User: The target is a Crp/Fnr family transcriptional regulator from Cytophagia.

Target sequence: MPFVKILDSYAQLSESCQNELRKRAHKIMCRQGGQLLAPGEPNQHLFMVEKGLLRVFHQSDEEPDAPTREITSWFVPEGHLAVSAVGFFSQLPADEYIEAIEDSIVYKLSHADLEILYQQYPELNAVARAVMEQYIKSQQFRLRLLTYKNVLQRYRYFLSQYPGIGKRVSLRLIATCLDVEYHHLSRVRKEL

Starting binder: MELTPVEQALLEMFLADPDFDPDDEDSPTYKKFYAQEGLDITVERIDELFAEYMAKRAARRAAQ

Predicted starting complex, target first:
């Protein structure tokens, strides 16, 4: 999905605004397993997915000596933005990972460049509103998913909200999003 | 146009594939482009690089 088409899916922008975004956005290639953001790093960029699939996750901080586990907040497919939102908007060090789970092409744009562009192109506020609406919907999806007590219900709900994701994401990674043990999910899935 | 060594290597890779299409993300040459770890280039610069590729391809075809 080309850079201009991704932007146009959120809000219609002037050609001048699109050209300025093209001058400031960087296109990067990220191999499967590559990290775009890790905890403690400067949280300076948002990412737009042209091709591939990202996830945003953190590791548990329960007990200092306990084994850590991964907790996936959401998956970010083509045409969507990935950001570690709290730290990005407050310009705090990252507390999450952003990782490619497929070979991916992404565009990155800095917070500093966004602040410049907001002053020059007020129409970018429509993009920001659409992105925040998408983020809120994603968070509500996650909250509802976690209210289901039955693992099969969580899995079915997850699949309904991520069409085609079962062919792209391992069951082990899906389990980290459902907050269930892999072996439990594996057993339940086989009974479908 | 002035090219960095990385950009020159990318252009040579594009030109080596007679069927390369910058608009076909599934092509073998486009996949080789993905494999360039650490590539960090502006959208405008990539567009300039593809324009240079198209110009050189046209010139090579006209000379044949």
């Amino acid at each position: 999905m080309p850079f201009v088409k991704i932007l146009d899916s959120y809000a219609q922008l002037s050609e001048s605004c699109q050209n300025e975004l093209r001058k400031r956005a960087h296109k990067i290639m990220c191999r499967q397993g590559g990290q775009l953001l890790a905890p403690g790093e400067p949280n300076q960029h948002l990412f737009m997915v042209e091709k591939g699939l990202l996830r945003v996750f953190h590791q548990s901080d329960e007990e200092p000596d306990a084994p850590t586990r991964e907790i996936t907040s959401w998956f970010v497919p083509e045409g969507h933005l990935a950001v570690s939102a709290v730290g990005f908007f407050s310009q705090l060090p990252a507390d999450e990972y952003i990782e490619a789970i497929e070979d991916s092409i992404v565009y990155k744009l800095s917070h500093a460049d966004l602040e410049i562009l907001y002053q020059q192109y007020p129409e970018l506020n429509a993009v920001a509103r659409a992105v925040m609406e998408q983020y809120i919907k994603s968070q509500q999806f996650r909250l509802r998913l976690l209210t289901y007590k039955n693992v099969l219900q969580r899995y079915r709900y997850f699949l309904s909200q991520y069409p085609g994701i079962g062919k792209r994401v391992s069951l082990r990674l899906i389990a980290t999003c459902l907050d269930v043990e892999y072996h439990h999910l594996s057993r339940v899935r086989k009974e479908l | 146009m002035e090219l960095t060594p990385v950009e020159q290597a990318l252009l040579e890779m594009f030109l080596a594939d007679p069927d390369f299409d910058p608009d076909d993300e599934d092509s073998p040459t486009y996949k080789k482009f993905y494999a360039q770890e650490g590539l960090d280039i502006t959208v405008e610069r990539i567009d300039e690089l593809f324009a240079e590729y198209m110009a050189k391809r046209a010139a090579r075809r006209a000379a044949q």

Advisor: All structures here are computed, and each mutation's effect is inferred from a predicted interface score rather than measured.

User: The first round is D40→E, in the binder's strand. The starting design has no reliable placement on the target, so D40 has no known partners. What happens?

Advisor: The variant is superior by the score and becomes the parent sequence. E40 lies against the target's H26 and I28 and forms a salt bridge with K108. An acid plausibly suits that lysine, but aspartate is acidic too, so the contacts don't explain the gain.

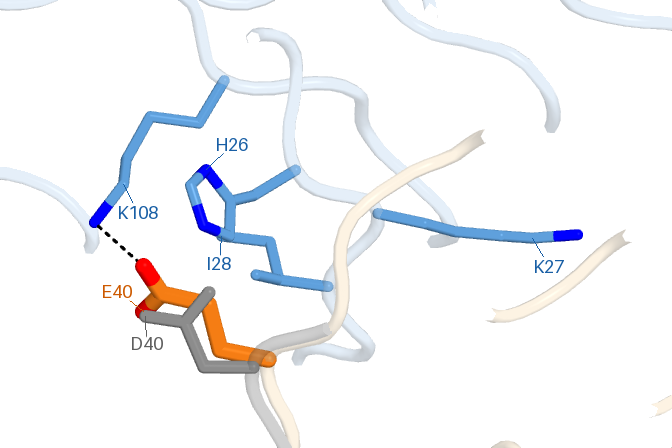
D40→E beside target H26, K27, I28 and K108, with the old side chain gray, the new one orange and target residues blue. These views use one predicted model apiece and draw its polar contacts as dashes; the text goes by what most predictions agree on, which may be fewer bonds.

User: What about E37→Q? Binder E37 sits in a loop and just grazes the target's R31.

Advisor: By the score it is inferior, and the parent sequence stays. The model no longer settles on a binding position. Glutamine keeps the size but drops the charge, so attraction to R31 may matter even with so little contact.

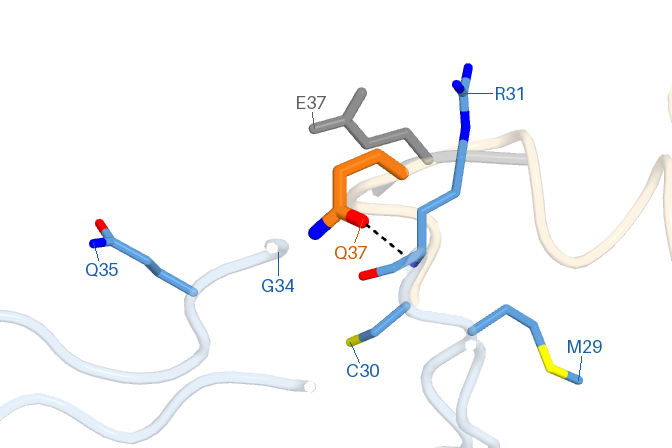
E37→Q with target M29, R31 and Q35.

User: Next come L39→D and E40→W together. Loop residue L39 brushes target K27, I28 and M29, while E40 meets H26, I28 and K108.

Advisor: This pair is far inferior and is dropped. No dependable pose remains. Tryptophan adds bulk and cannot form the salt bridge to K108, while aspartate puts a charge near the nonpolar I28 and M29. Either could be responsible.

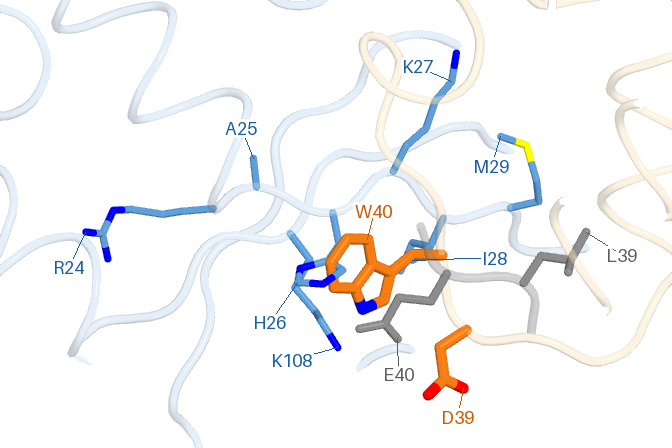
L39→D and E40→W overlaid on the parent's pose, near target H26, I28, M29 and K108.

User: And Y34→D, in the binder's second helix? The tyrosine rests against target M29, K51 and I105.

Advisor: The score rates it superior, so D34 joins E40 in the parent sequence. D34 forms a salt bridge with K27 and still touches I105, though it lies near the target's like-charged E50.

Other contacts rearrange too. Binder E25 moves from K51 to P2, E37 settles against R31, and L39 against M29. Binder D26 loses its salt bridge to K51, and Y30 its hydrogen bond to K27. The gain may come from the new charge pair, the altered seating, or both.

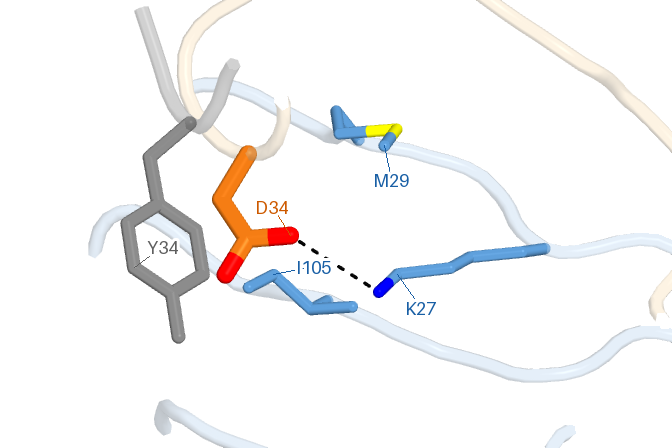
Y34→D with target K27, M29 and I105, the old binder overlaid on the new pose.

User: Binder D47, in the third helix, makes a salt bridge with target R22. How does D47→S fare?

Advisor: It comes out far inferior, and D47 is kept. The binder's placement becomes uncertain. Serine can hydrogen bond but has no charge to offer arginine, which suggests that this salt bridge is an important anchor.

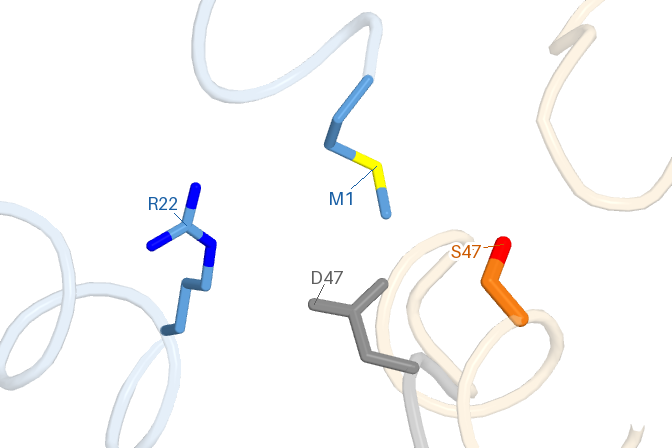
D47→S overlaid on the parent's pose, near target M1 and R22.

User: E37 now lies against the target's R31 and forms a salt bridge with it. What does E37→R do?

Advisor: The result is far inferior by the score, so it is discarded. No convincing complex is predicted, probably because an attracting pair becomes two repelling arginines. Together with the glutamine result, this points to a need for negative charge at position 37.

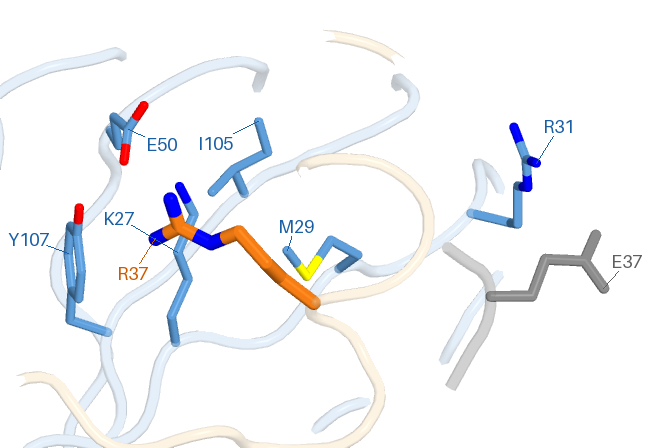
E37→R overlaid on the parent's pose, near target M29, R31 and I105.

User: The next round combines I41→V and E44→D. I41, in the strand, shares a backbone hydrogen bond with target K27. E44, in the third helix, shares one with R22 and leans on R22 and K23.

Advisor: Together they are far inferior, and the parent sequence stands. The model cannot place this variant reliably. Both mutations remove just one carbon and leave the backbone groups available, so the hydrogen bonds offer no direct explanation. Lost side-chain packing is possible, at either position.

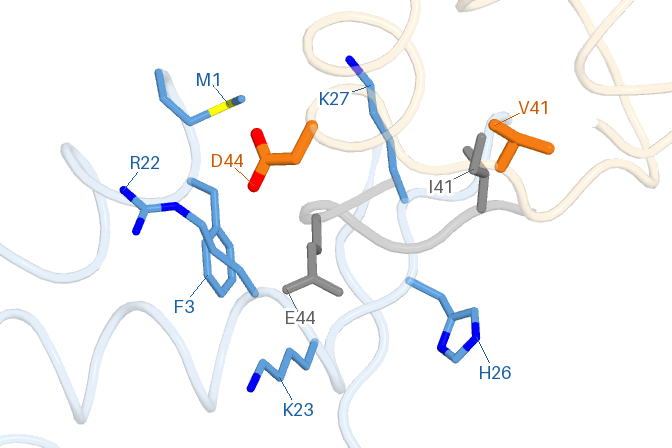
I41→V and E44→D overlaid on the parent's pose, near target R22, K23, H26 and K27.

User: What of E40→A alone? The glutamate contacts target H26 and I28 and pairs with K108.

Advisor: Alanine is far inferior by the score and is not adopted. A well-defined pose is lost. The side chain at 40 evidently contributes, though alanine removes both charge and most of the packing surface, so this round cannot separate them.

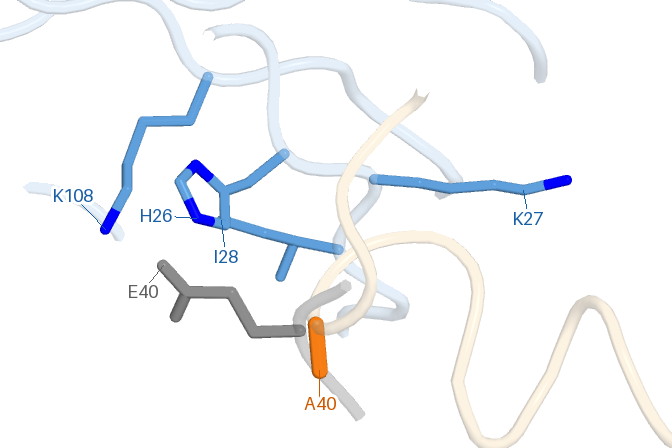
E40→A overlaid on the parent's pose, near target H26, I28 and K108.

User: Now F33→L with D34→V, both in the second helix. F33 rests on target M29, and D34 pairs with K27, touches I105 and sits near E50. How do they do?

Advisor: The score puts them far below the parent sequence, which is retained. There is no trustworthy pose to inspect. Valine would relieve repulsion from E50 but forfeit the salt bridge to K27, and leucine removes an aromatic ring. The blame cannot be divided between them.

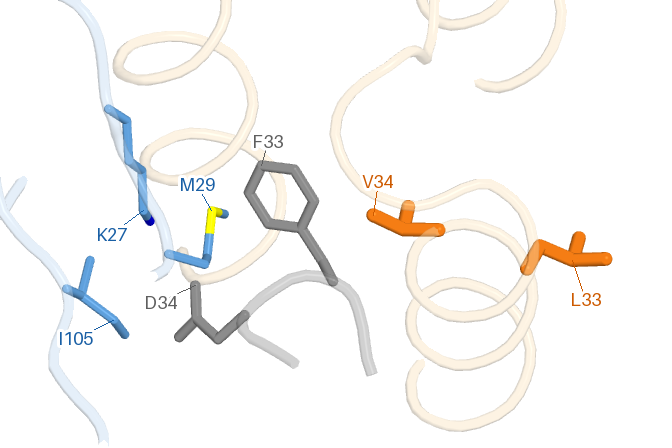
F33→L and D34→V overlaid on the parent's pose, near target K27, M29 and I105.

User: And F33→Y with I46→M? F33 touches target M29, and I46, in the third helix, lies along K27.

Advisor: This variant is also far inferior and is set aside. Its position on the target is unresolved. Tyrosine adds a hydroxyl that may be hard to accommodate, and methionine replaces a branched side chain with a flexible one. Either might disturb the interface or the binder's own fold.

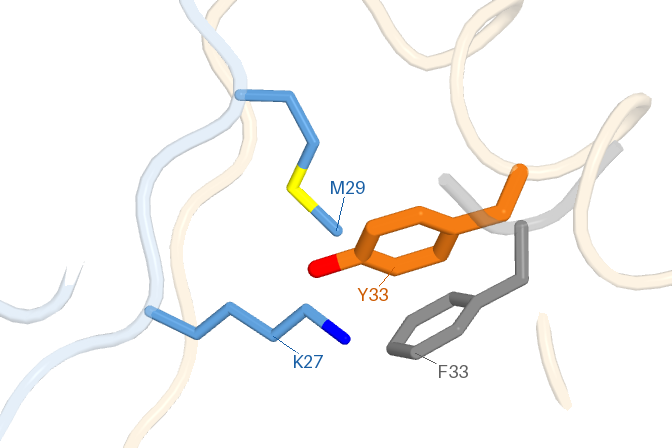
F33→Y overlaid on the parent's pose, near target K27 and M29.

User: Suppose the mutation is E40→Q, at the residue that meets target H26, I28 and K108?

Advisor: By the score, glutamine is far inferior, so E40 stays. Q40 still contacts H26 and I28, but the salt bridge to K108 is gone and the binder shifts. Because the two side chains are nearly the same shape, charge is very likely what matters here.

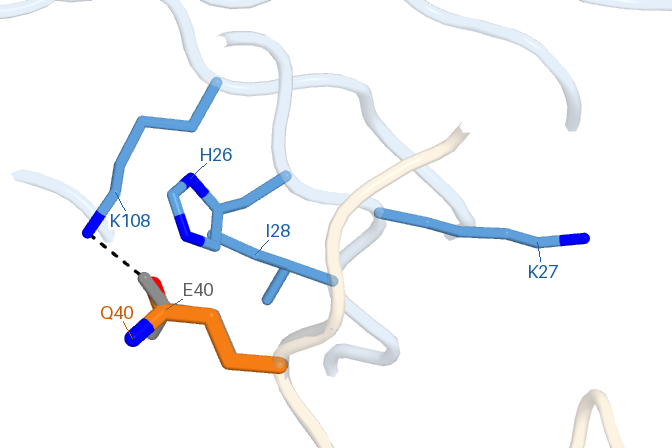
E40→Q with target H26, K27, I28 and K108.

User: What about F33→D by itself, replacing the ring that rests on target M29?

Advisor: It is far inferior, and phenylalanine remains. The prediction yields no credible docking. A small charged group is probably a poor substitute for a broad nonpolar ring. All three replacements of F33 are consistent with a need for its particular shape, though only this one is tested alone.

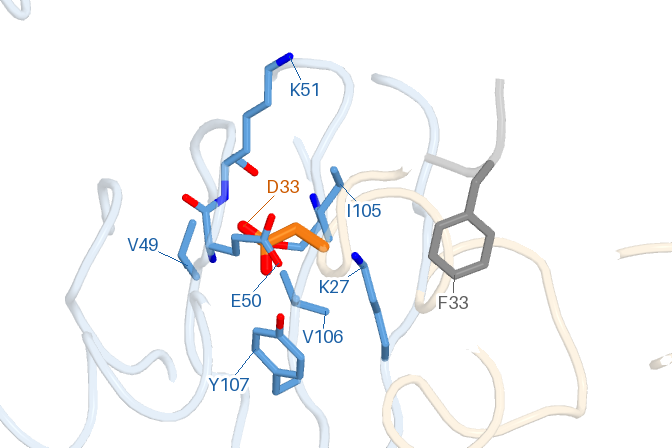
F33→D overlaid on the parent's pose, near target K27, E50, K51 and I105.

User: Next are Y30→E and E40→D. Y30, in the second helix, has only slight contact with target K27. E40 has its usual partners, H26, I28 and K108.

Advisor: The combination is inferior by the score and is not carried forward. E30 gains a salt bridge with K27, while D40 hydrogen bonds to H26, touches I28 and keeps the bridge to K108. However, binder F33 and L39 lose their packing against M29, and E37 against R31. Those losses may outweigh the added charge pair, but neither mutation is isolated.

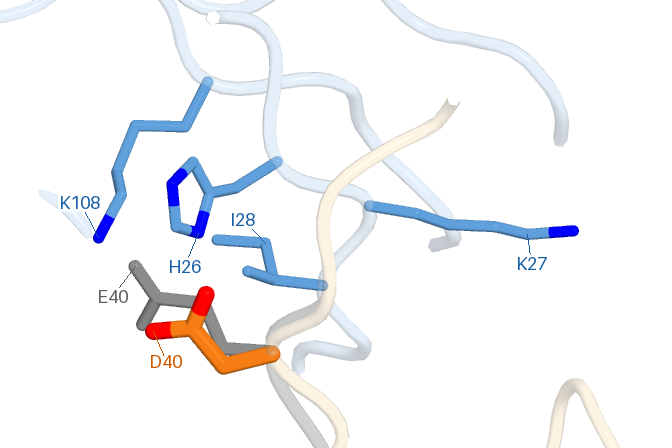
E40→D with target H26, K27, I28 and K108.

User: How about Y30→E with G38→I? Y30 skims target K27, and G38, in the loop, skims M29.

Advisor: These two prove far inferior, leaving the parent sequence unchanged. No pose is predicted with any certainty. Glycine allows backbone turns that a branched isoleucine resists, so the loop may be strained. Y30→E also appears in both inferior pairs and could share the blame.

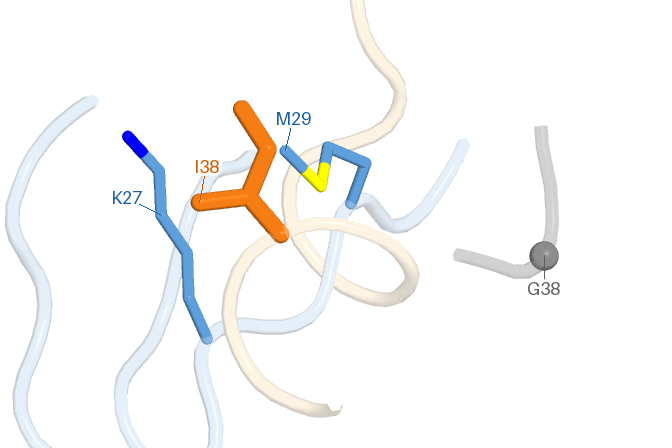
G38→I overlaid on the parent's pose, near target K27 and M29.

User: Now E25→V with E40→D. Loop residue E25 touches target P2 and lies close to the like-charged E50, while E40 contacts H26, I28 and K108. What is the result?

Advisor: This pair is superior by the score, and both enter the parent sequence. V25 keeps the contact with P2 without placing a negative charge near E50. D40 hydrogen bonds to H26 and retains I28 and the K108 salt bridge, while F33 loses contact with M29.

Relieved repulsion is a plausible reason, though valine is not tested alone. D40 appears in both superior and inferior variants, so its merit against glutamate seems to depend on the rest of the binder.

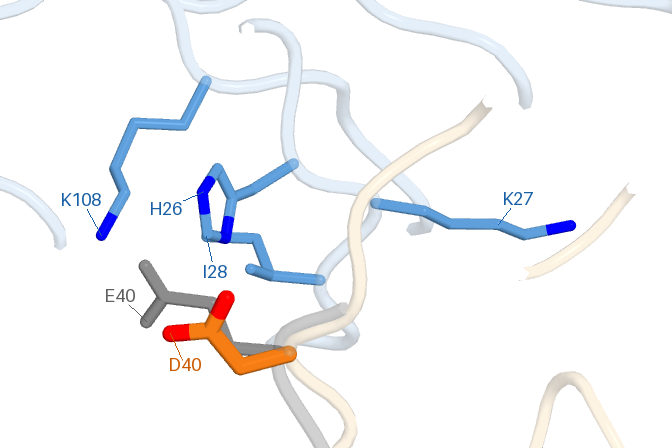
E40→D with target H26, K27, I28 and K108.

User: And D40→I with I46→E? D40 engages target H26, I28 and K108, and I46 rests along K27.

Advisor: The score marks this as far inferior, so neither is kept. The binder again lacks a reliable placement. Isoleucine cannot pair with K108, in line with the other uncharged replacements at 40. Glutamate at 46 might attract K27, but gives up nonpolar packing and may contribute to the drop.

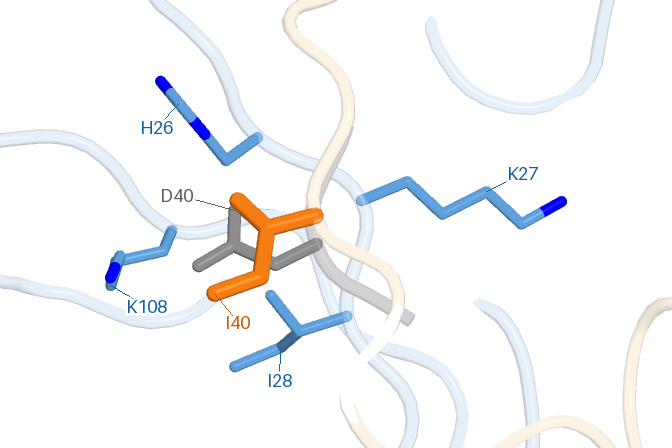
D40→I overlaid on the parent's pose, near target H26, I28 and K108.

User: Which design is best overall, and what does this target want?

Advisor: The best carries E25→V and Y34→D, with position 40 back at its original aspartate. It is far superior to the start by the score and has a confidently predicted interface, though real binding is unknown.

Final binder: MELTPVEQALLEMFLADPDFDPDDVDSPTYKKFDAQEGLDITVERIDELFAEYMAKRAARRAAQ

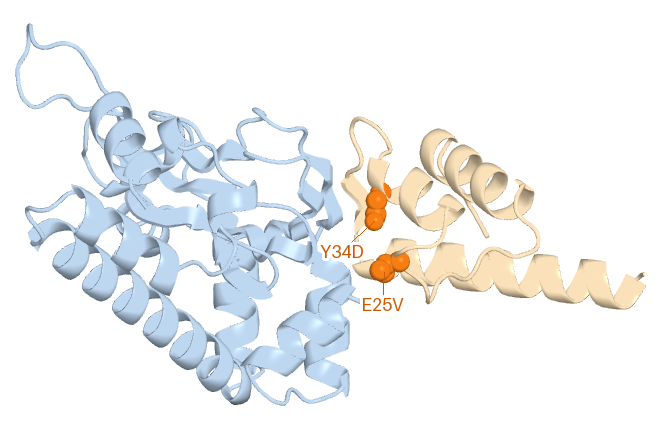
The final complex, with the target pale blue, the binder pale orange and side chains that differ from the start as orange spheres.

The predictions favor acids facing the target's basic residues: binder D34 with K27, E37 with R31, aspartate or glutamate at 40 with K108, and D47 with R22. Single mutations support the need for charge at 37, 40 and 47 most directly.

They also favor keeping the central backbone hydrogen bonds, from binder I41 to K27, V43 to R22 and A25, and E44 to R22. Around these, nonpolar side chains supply packing: V25 against P2, F33, L39 and I46 along K27, and V43 among F3, R22, A25 and Y107. T42 rests on H26. V43 and T42 are never varied, so their roles are inferred from the structure alone.

The predictions argue against neutralizing those acids, putting a positive charge opposite R31, or replacing F33. More tentatively, since the evidence comes from paired mutations, they disfavor an acid at 25 or 30, bulk at 38, shorter side chains at 41 and 44, and replacing L39 or I46.